# Editing a minibinder against a CdiI immunity protein

A phenylalanine on one of the target's helices, surrounded by arginines and other aromatic residues, is the most distinctive feature of this site. The target is a CdiI immunity protein domain-containing protein, and the binder is a helical miniprotein of 76 residues. All structures here are computed, and each change in binding is a prediction rather than a measurement.

Target sequence: MSIYSNIDKYIDYFSNTNREFCIIVSGYPEYEDELYNFIDEVYKSDLLKKDYRPYLESLEDSEELFNIIGTEEIIEYIDMADFETVKALLTYYVRWHRFDDEAWEWVAETGIFFKLLNRIKEIVG

Starting binder: QRSRRRRRLRAIRRLFRALLFRLLPGVDEEEFNEAPYYFFKYFDDDYPDDPDDEDLEEDFHFALRVAARRVERKRQ

Folding the sequences together gives this model.
Amino acid sequence: MSIYSNIDKYIDYFSNTNREFCIIVSGYPEYEDELYNFIDEVYKSDLLKKDYRPYLESLEDSEELFNIIGTEEIIEYIDMADFETVKALLTYYVRWHRFDDEAWEWVAETGIFFKLLNRIKEIVG
Amino acid sequence: QRSRRRRRLRAIRRLFRALLFRLLPGVDEEEFNEAPYYFFKYFDDDYPDDPDDEDLEEDFHFALRVAARRVERKRQ
Repeated sequence: MSIYSNIDKYIDYFSNTNREFCIIVSGYPEYEDELYNFIDEVYKSDLLKKDYRPYLESLEDSEELFNIIGTEEIIEYIDMADFETVKALLTYYVRWHRFDDEAWEWVAETGIFFKLLNRIKEIVG
Repeated sequence: QRSRRRRRLRAIRRLFRALLFRLLPGVDEEEFNEAPYYFFKYFDDDYPDDPDDEDLEEDFHFALRVAARRVERKRQ
């Protein structure tokens, strides 16, 4: 199933930001199956923008964007973001796990995944 | 394959944290770029490429710059 056909399911999943997205097992986070399924579907989809780094760097407001991308201030930025920017941001947050295994928990708990998915749904309809 | 990938990610994350911890005050961008370059140069010799790790070194540098900006903002 594509991520687009499952988008409402994932929006519902991420809508509860108090959800225990992961637990610590032997010193490492173990995420829920639904979150792993979401990540897997993003990786298999056209939402994964492989050239997201130069894209974000080319934006006129890139300096301000890089100041807020790691903070909750990004939420308001997403409200105004076009589809290519939303894909680039989603790709950044999904791939951040490579360097911080607690990244997905933070992104989910702050509502960033929820916001990105709602914005995608608004744009693609 | 899964245990190798887990060990790779732990090694990458240790380097990422070490750079942030050791270099937090007044971190020089050249220092951020040089340490990861040497790590990935020798890291690739020890582990075969994983197709799920596309652009891993490029992503590392990008993520590190973003984290460094957050640290700089907190000092102000």

The binder's first and third helices meet at that phenylalanine, target Phe99. Each variant edits the best binder so far, called the template, and is compared with it.

1. What follows from Ile12 to Val, Arg13 to Val and Ala63 to Gln? All three old residues touch target Phe99, and Arg13 also hydrogen-bonds to His97 and pairs with Asp101. Predicted binding is greatly reduced. No reliable complex emerges, perhaps because valine cannot replace arginine's reach or polar bonds.

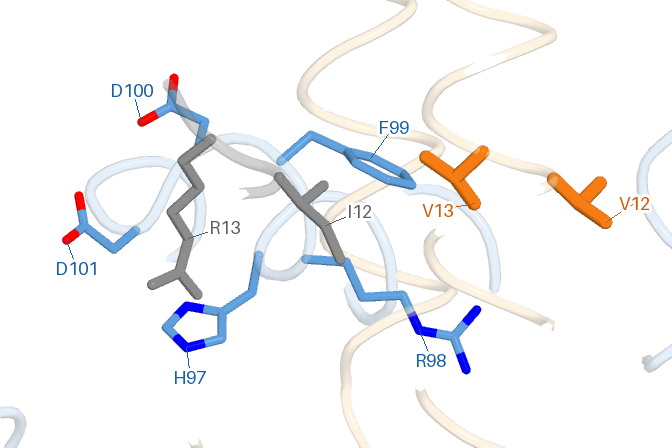
Arg13 to Val and Ile12 to Val on the template's pose near target His97, Phe99 and Asp101, with old side chains gray, new ones orange and target residues blue. Each close-up shows one of several predicted models, with close polar atoms joined by dashes; some don't hold up in repeat predictions, and the text doesn't count them.

2. How do Arg10 to His and Arg73 to Glu fare? Arg10 lies against target Tyr28 and hydrogen-bonds to it, while Arg73 bonds to the target's Asn67 backbone and Glu73. The pair is predicted to impair binding severely. The binder's position becomes uncertain, and setting one glutamate opposite another may contribute.

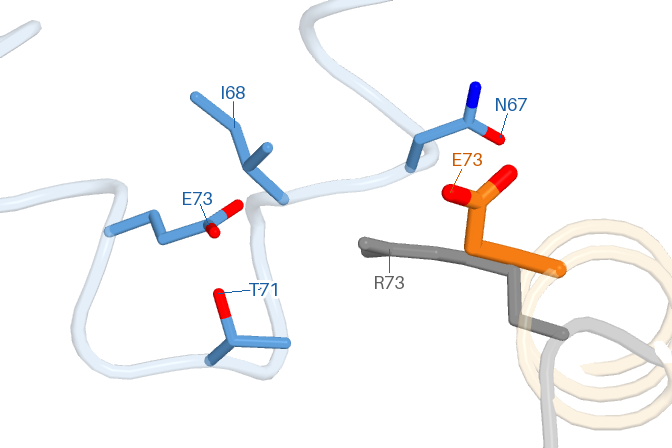
Arg73 to Glu beside target Asn67 and Glu73.

3. What about Leu9 to Met with Asp59 to Glu? Leu9 only grazes target Arg98, but Asp59 hydrogen-bonds to Tyr52 and forms salt bridges with Arg53, Arg95 and Arg98. Predicted binding falls sharply, leaving no dependable pose. Glutamate keeps the charge, so its extra length may misplace the carboxylate, though the methionine could also matter.

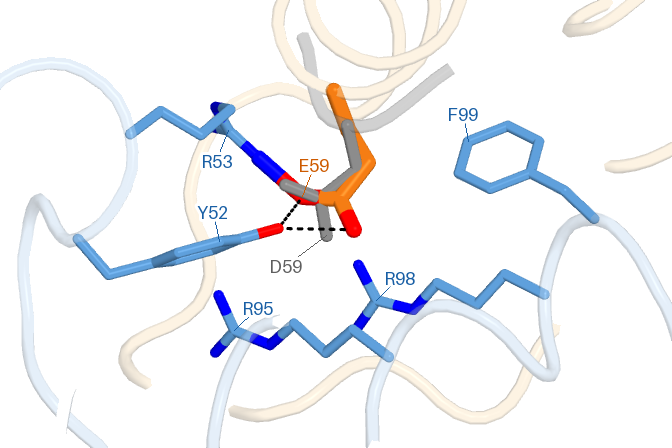
Asp59 to Glu among target Tyr52, Arg53, Arg95 and Arg98.

4. What happens with Arg10 to Met, Asp59 to Gly and Arg73 to Tyr? These positions meet target Tyr28, the arginine cluster and Glu73, respectively. Predicted binding is much reduced, and the arrangement is unresolved. Glycine offers the cluster no countercharge and tends to loosen a helix, either of which could contribute.

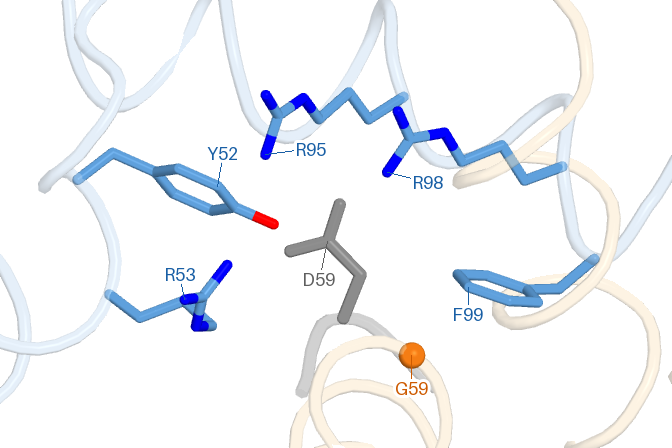
Asp59 to Gly on the template's pose, facing target Arg53, Arg95 and Arg98.

5. What do Arg13 to Pro, Phe16 to Met and Glu58 to Ala do? Arg13 and Phe16 rest on target Phe99, and Glu58 on Arg53. They are predicted to impair binding greatly. There is no trustworthy complex to inspect, but proline plausibly distorts the first helix as well as removing arginine's bonds.

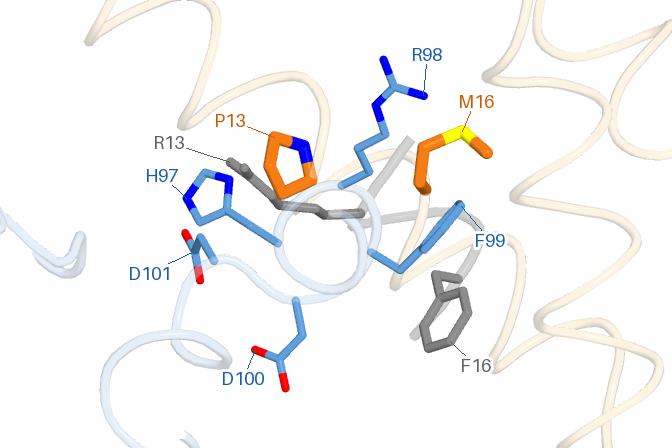
Arg13 to Pro and Phe16 to Met near target His97, Phe99 and Asp101.

6. How does the binder respond to Arg13 to Leu, Glu58 to Ser and Asp59 to Ile? Arg13 pairs with target Asp101, Glu58 touches Arg53, and Asp59 engages the arginine cluster. Predicted binding drops steeply, without a settled pose. Hydrocarbon side chains at 13 and 59 probably leave charged target groups unpartnered.

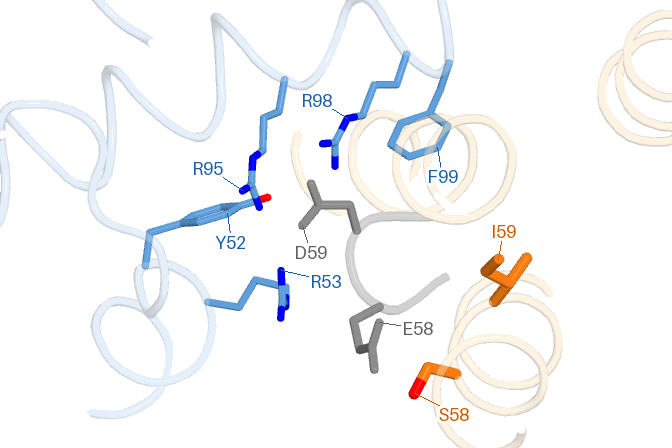
Asp59 to Ile and Glu58 to Ser on the template's pose, near target Tyr52, Arg53, Arg95 and Arg98.

7. What comes of Ala63 to His and Arg65 to Gln? Ala63 touches target Phe99, and Arg65 forms a salt bridge with Glu57. Predicted binding is greatly improved, and this variant becomes the template. His63 hydrogen-bonds to target Tyr52 and nestles against Tyr92, Trp96 and Phe99, while Gln65 has no lasting contact. Elsewhere, binder Asp55 gains a salt bridge to target Arg98, and binder Glu54 releases target Lys50 and Arg98. Histidine probably fills an aromatic hollow that alanine left open, although neither edit is tested alone.

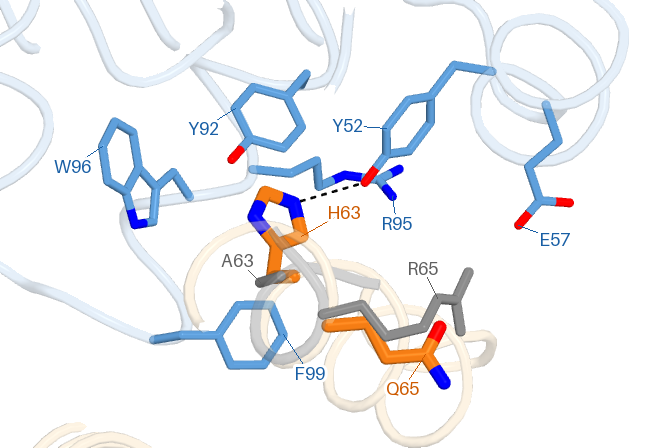
Ala63 to His and Arg65 to Gln near target Tyr52, Glu57, Tyr92, Trp96 and Phe99.

8. Where do Ile12 to Val, Glu58 to Ile and Phe62 to Ile lead? Ile12 touches target Phe99, Glu58 brushes Arg53, and Phe62 lies among Tyr52, Arg53, Glu57, Phe66 and Tyr92. A large reduction in binding is predicted. No clear pose remains, possibly because isoleucine cannot cover the surface that the flat ring does.

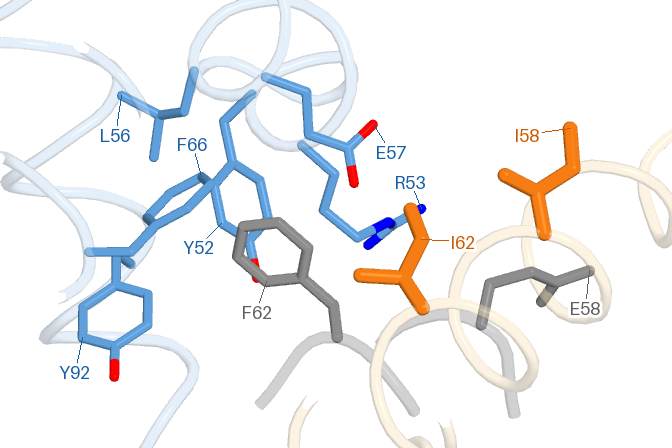
Phe62 to Ile and Glu58 to Ile on the template's pose, near target Tyr52, Arg53, Phe66 and Tyr92.

9. What is the effect of Arg13 to Ser and Asp53 to Glu? Arg13 spans target His97, Phe99, Asp100 and Asp101, whereas binder Asp53 scarcely meets target Arg98. Predicted binding is strongly reduced. Ser13 makes only a hydrogen bond to the target's Asp101 backbone, and Glu53 has no stable partner. Binder Arg6 and Arg7 now touch target Tyr28, but that apparently cannot make up for arginine's lost reach and charge at 13.

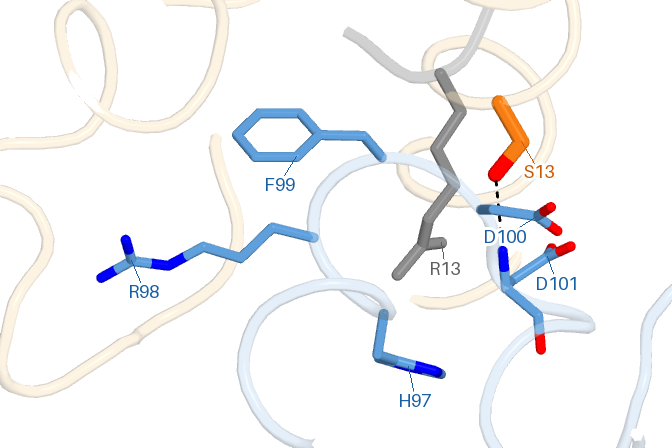
Arg13 to Ser beside target His97, Phe99, Asp100 and Asp101.

10. What if Arg10 to Glu accompanies Arg13 to Val? Arg10 leans on target Tyr28, and Arg13 bonds to His97 and Asp101. This is predicted to impair binding heavily, and the binder cannot be reliably placed. Losing two positive charges near the target's Asp100 and Asp101 is a plausible cause.

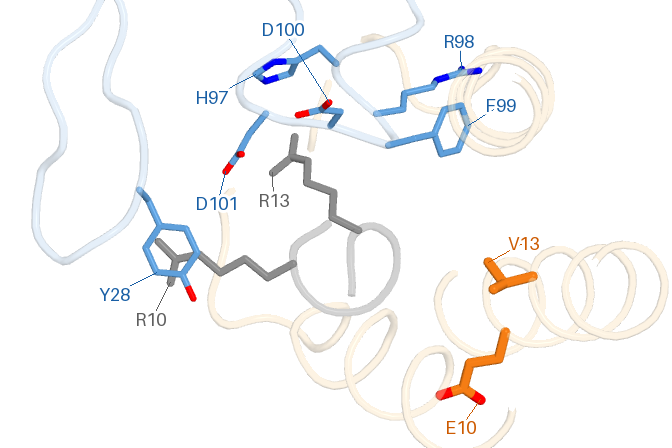
Arg13 to Val and Arg10 to Glu on the template's pose, near target Tyr28, His97 and Asp101.

11. How do Asp55 to Gln, His63 to Leu and Val66 to Gln turn out? Asp55 pairs with the target's arginine cluster, His63 sits among its aromatic rings, and Val66 touches its Phe66 and Tyr92. Predicted binding is far weaker, with no convincing complex. Each edit could contribute, since a charge is lost, a hydrogen-bonding ring disappears, and a hydrophobic contact turns polar.

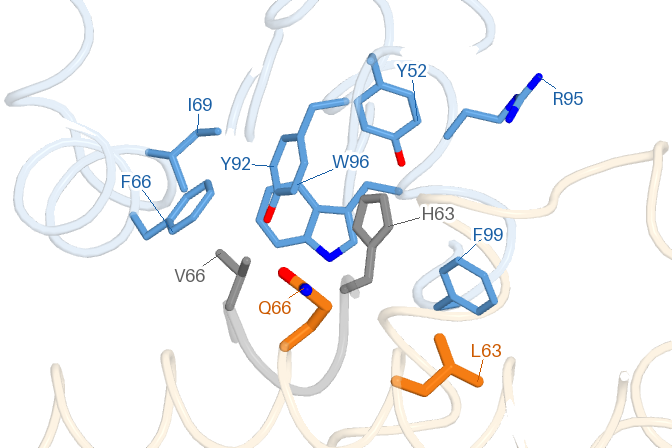
His63 to Leu and Val66 to Gln on the template's pose, near target Tyr52, Phe66, Tyr92 and Trp96.

12. What results from Arg10 to His, Ile12 to Glu and Arg69 to Val? Arg10 touches target Tyr28, Ile12 touches Phe99, and Arg69 lies along Phe66 while hydrogen-bonding to Asn67. Predicted binding is severely reduced. The pose is uncertain, but a carboxylate at 12 seems a poor neighbour for a nonpolar ring.

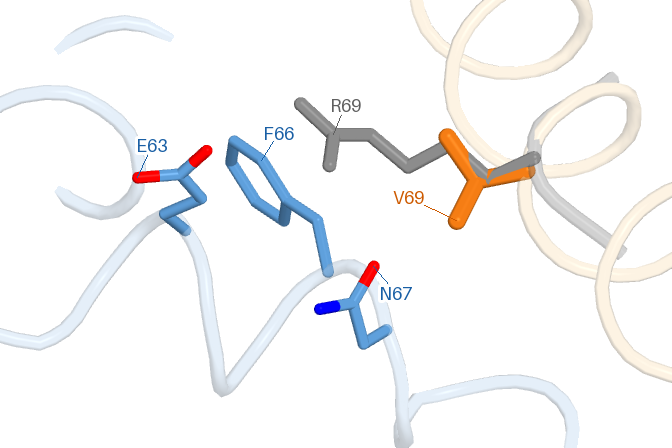
Arg69 to Val near target Glu63, Phe66 and Asn67.

13. What about Arg5 to Gln and Phe60 to Ile? Arg5 has no regular target partner, and Phe60 rests against target Phe99. The edits are predicted to impair binding. Gln5 stays free and Ile60 still meets Phe99, but close packing is lost between binder Leu56, Asp59 and Val66 and target Arg98, Tyr52 and Phe66, respectively. The ring at 60 may help seat the third helix.

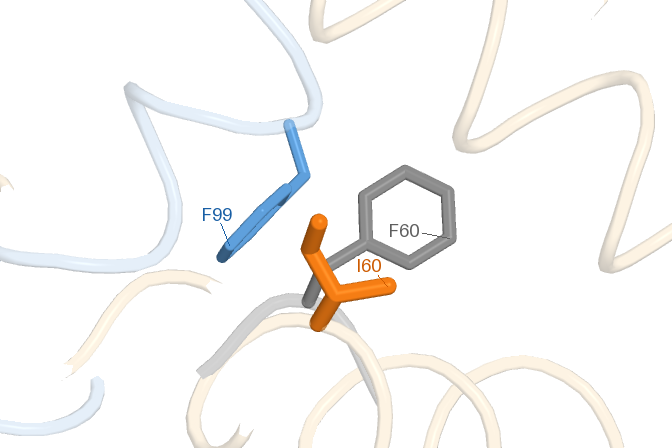
Phe60 to Ile beside target Phe99.

14. What follows from Leu56 to Ile, His61 to Arg and Arg70 to Val? Leu56 touches target Arg98 and Phe99, His61 has no persistent contact, and Arg70 lies against Gly70. Predicted binding is improved, making this variant the template. Ile56 and Val70 keep the same partners, and Arg61 remains free. Binder Glu58 gains a salt bridge to target Arg53, while binder Arg13 loses its bridge to target Asp101. This exchange does not clearly explain the gain, and no single edit can be credited.

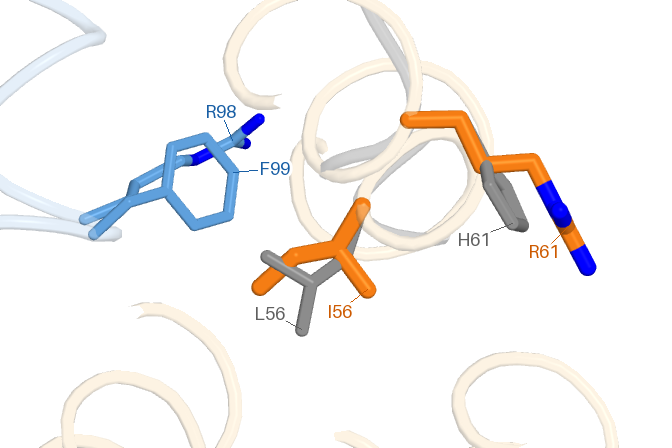
Leu56 to Ile and His61 to Arg, with target Arg98 and Phe99.

15. How do Ile12 to Leu, Phe62 to Glu and His63 to Trp fare? Ile12 meets target Phe99, while Phe62 and His63 share Tyr52 and Tyr92. Predicted binding declines greatly, and no credible pose is found. Glutamate likely suits this aromatic surface poorly, especially near target Glu57, and tryptophan may overfill the hollow.

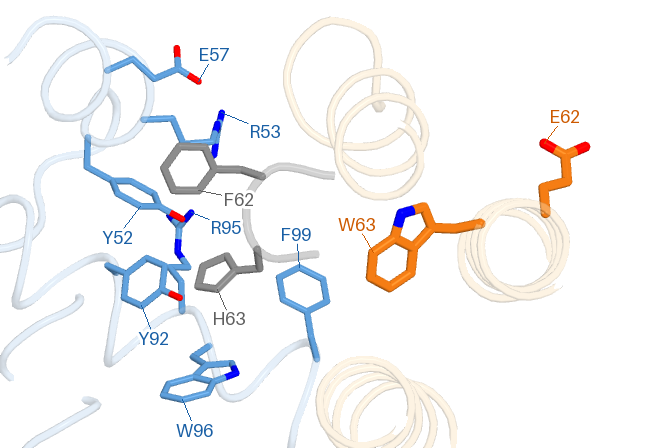
Phe62 to Glu and His63 to Trp on the template's pose, near target Tyr52, Glu57, Tyr92 and Trp96.

16. What do Arg5 to Gln, Arg7 to Ala and Tyr42 to Ser do? None consistently touches the target; the arginines belong to the first helix and Tyr42 to the second. Predicted binding is reduced. The replacements also make no lasting contact, and binder Asp55 loses its packing against target Arg53. The contacts explain little, so an effect on the binder's fold or overall charge is possible.

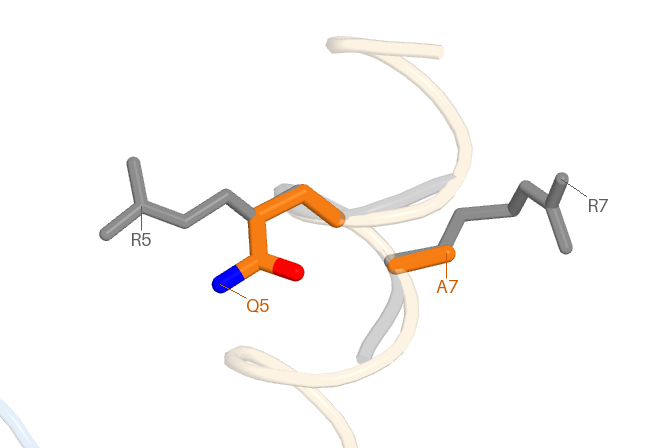
Arg5 to Gln and Arg7 to Ala, with no target residue close enough to draw.

17. What happens with Ile12 to Val, Glu58 to Leu and Phe60 to Val? Ile12 and Phe60 flank target Phe99, and Glu58 pairs with Arg53. The set is predicted to impair binding greatly, leaving the complex ill-defined. Smaller side chains may loosen the fit around Phe99, and leucine cannot form the salt bridge.

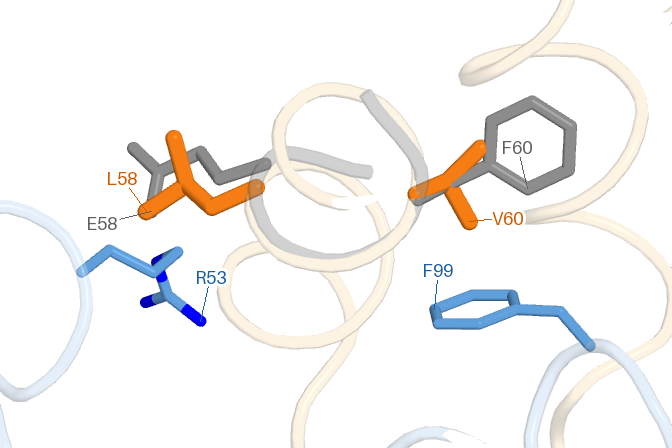
Glu58 to Leu and Phe60 to Val near target Arg53 and Phe99.

18. What comes of Arg13 to Phe, Phe60 to Tyr and Phe62 to Met? Arg13 hydrogen-bonds to target His97, Phe60 touches Phe99, and Phe62 meets Tyr52, Phe66 and Tyr92. Predicted binding is much reduced. No firm pose shows why, but the ring at 13 cannot make arginine's hydrogen bonds, and methionine lacks a flat aromatic face.

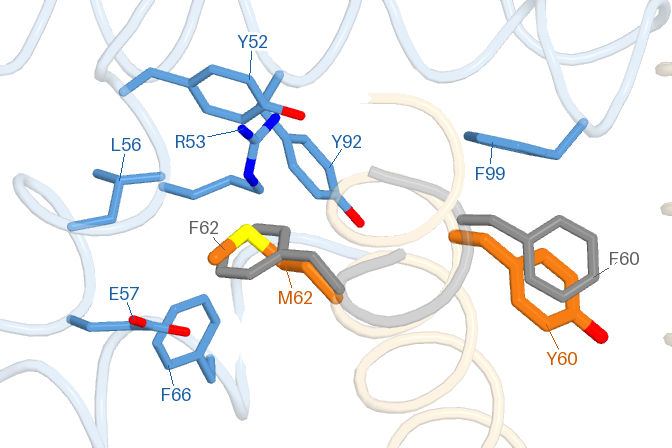
Phe62 to Met and Phe60 to Tyr near target Tyr52, Phe66, Tyr92 and Phe99.

19. What is the effect of Arg8 to Gly and Arg75 to Asp? These residues, on the first and third helices, have no sustained contact with the target. A large loss of binding is predicted, and the binder has no reliable placement. Direct contacts cannot explain this; glycine may weaken its helix, or the lost positive charge may matter against an acidic target.

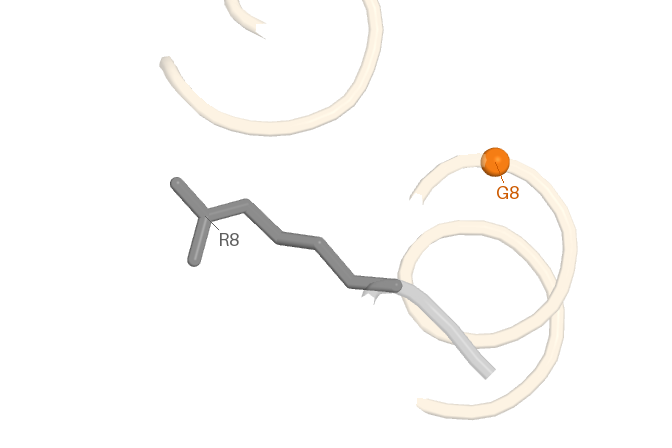
Arg8 to Gly on the template's pose, with no target residue close enough to draw.

The best design is variant 14, which carries Leu56 to Ile, His61 to Arg, Ala63 to His, Arg65 to Gln and Arg70 to Val. Its predicted binding is greatly improved over the start, and its interface is modelled with confidence.

Final binder: QRSRRRRRLRAIRRLFRALLFRLLPGVDEEEFNEAPYYFFKYFDDDYPDDPDDEDIEEDFRFHLQVAARVVERKRQ

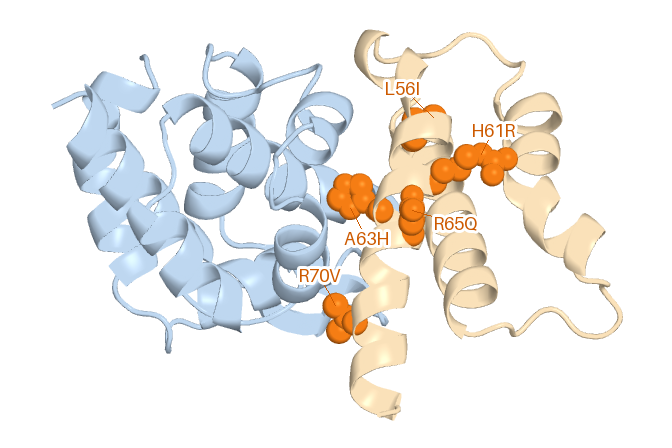
The whole final complex, with the target pale blue, the binder pale orange and side chains that differ from the start as orange spheres.

Because every variant combines edits, what this target wants at any one position is an inference. The predictions favor hydrophobic binder residues around target Phe99: Ile12, Phe16, Ile56 and Phe60. Against the target's neighbouring aromatic rings, they favor a broad ring at 62, a modest hydrogen-bonding ring such as histidine at 63, and valine at 66.

The target's Arg53, Arg95 and Arg98 appear to want carboxylates, supplied by binder Asp55, Glu58 and especially the short Asp59. Long, positive side chains suit the edges, with binder Arg13 reaching target His97, Arg10 reaching Tyr28, and Arg69 and Arg73 reaching Glu63 and Glu73.

The predictions argue against replacing binder Arg13 or Asp59, shrinking the rings at 60 and 62, placing acids against the target's aromatic surface, or putting glycine or proline in the helices. They also caution against removing arginines merely because they do not touch the target.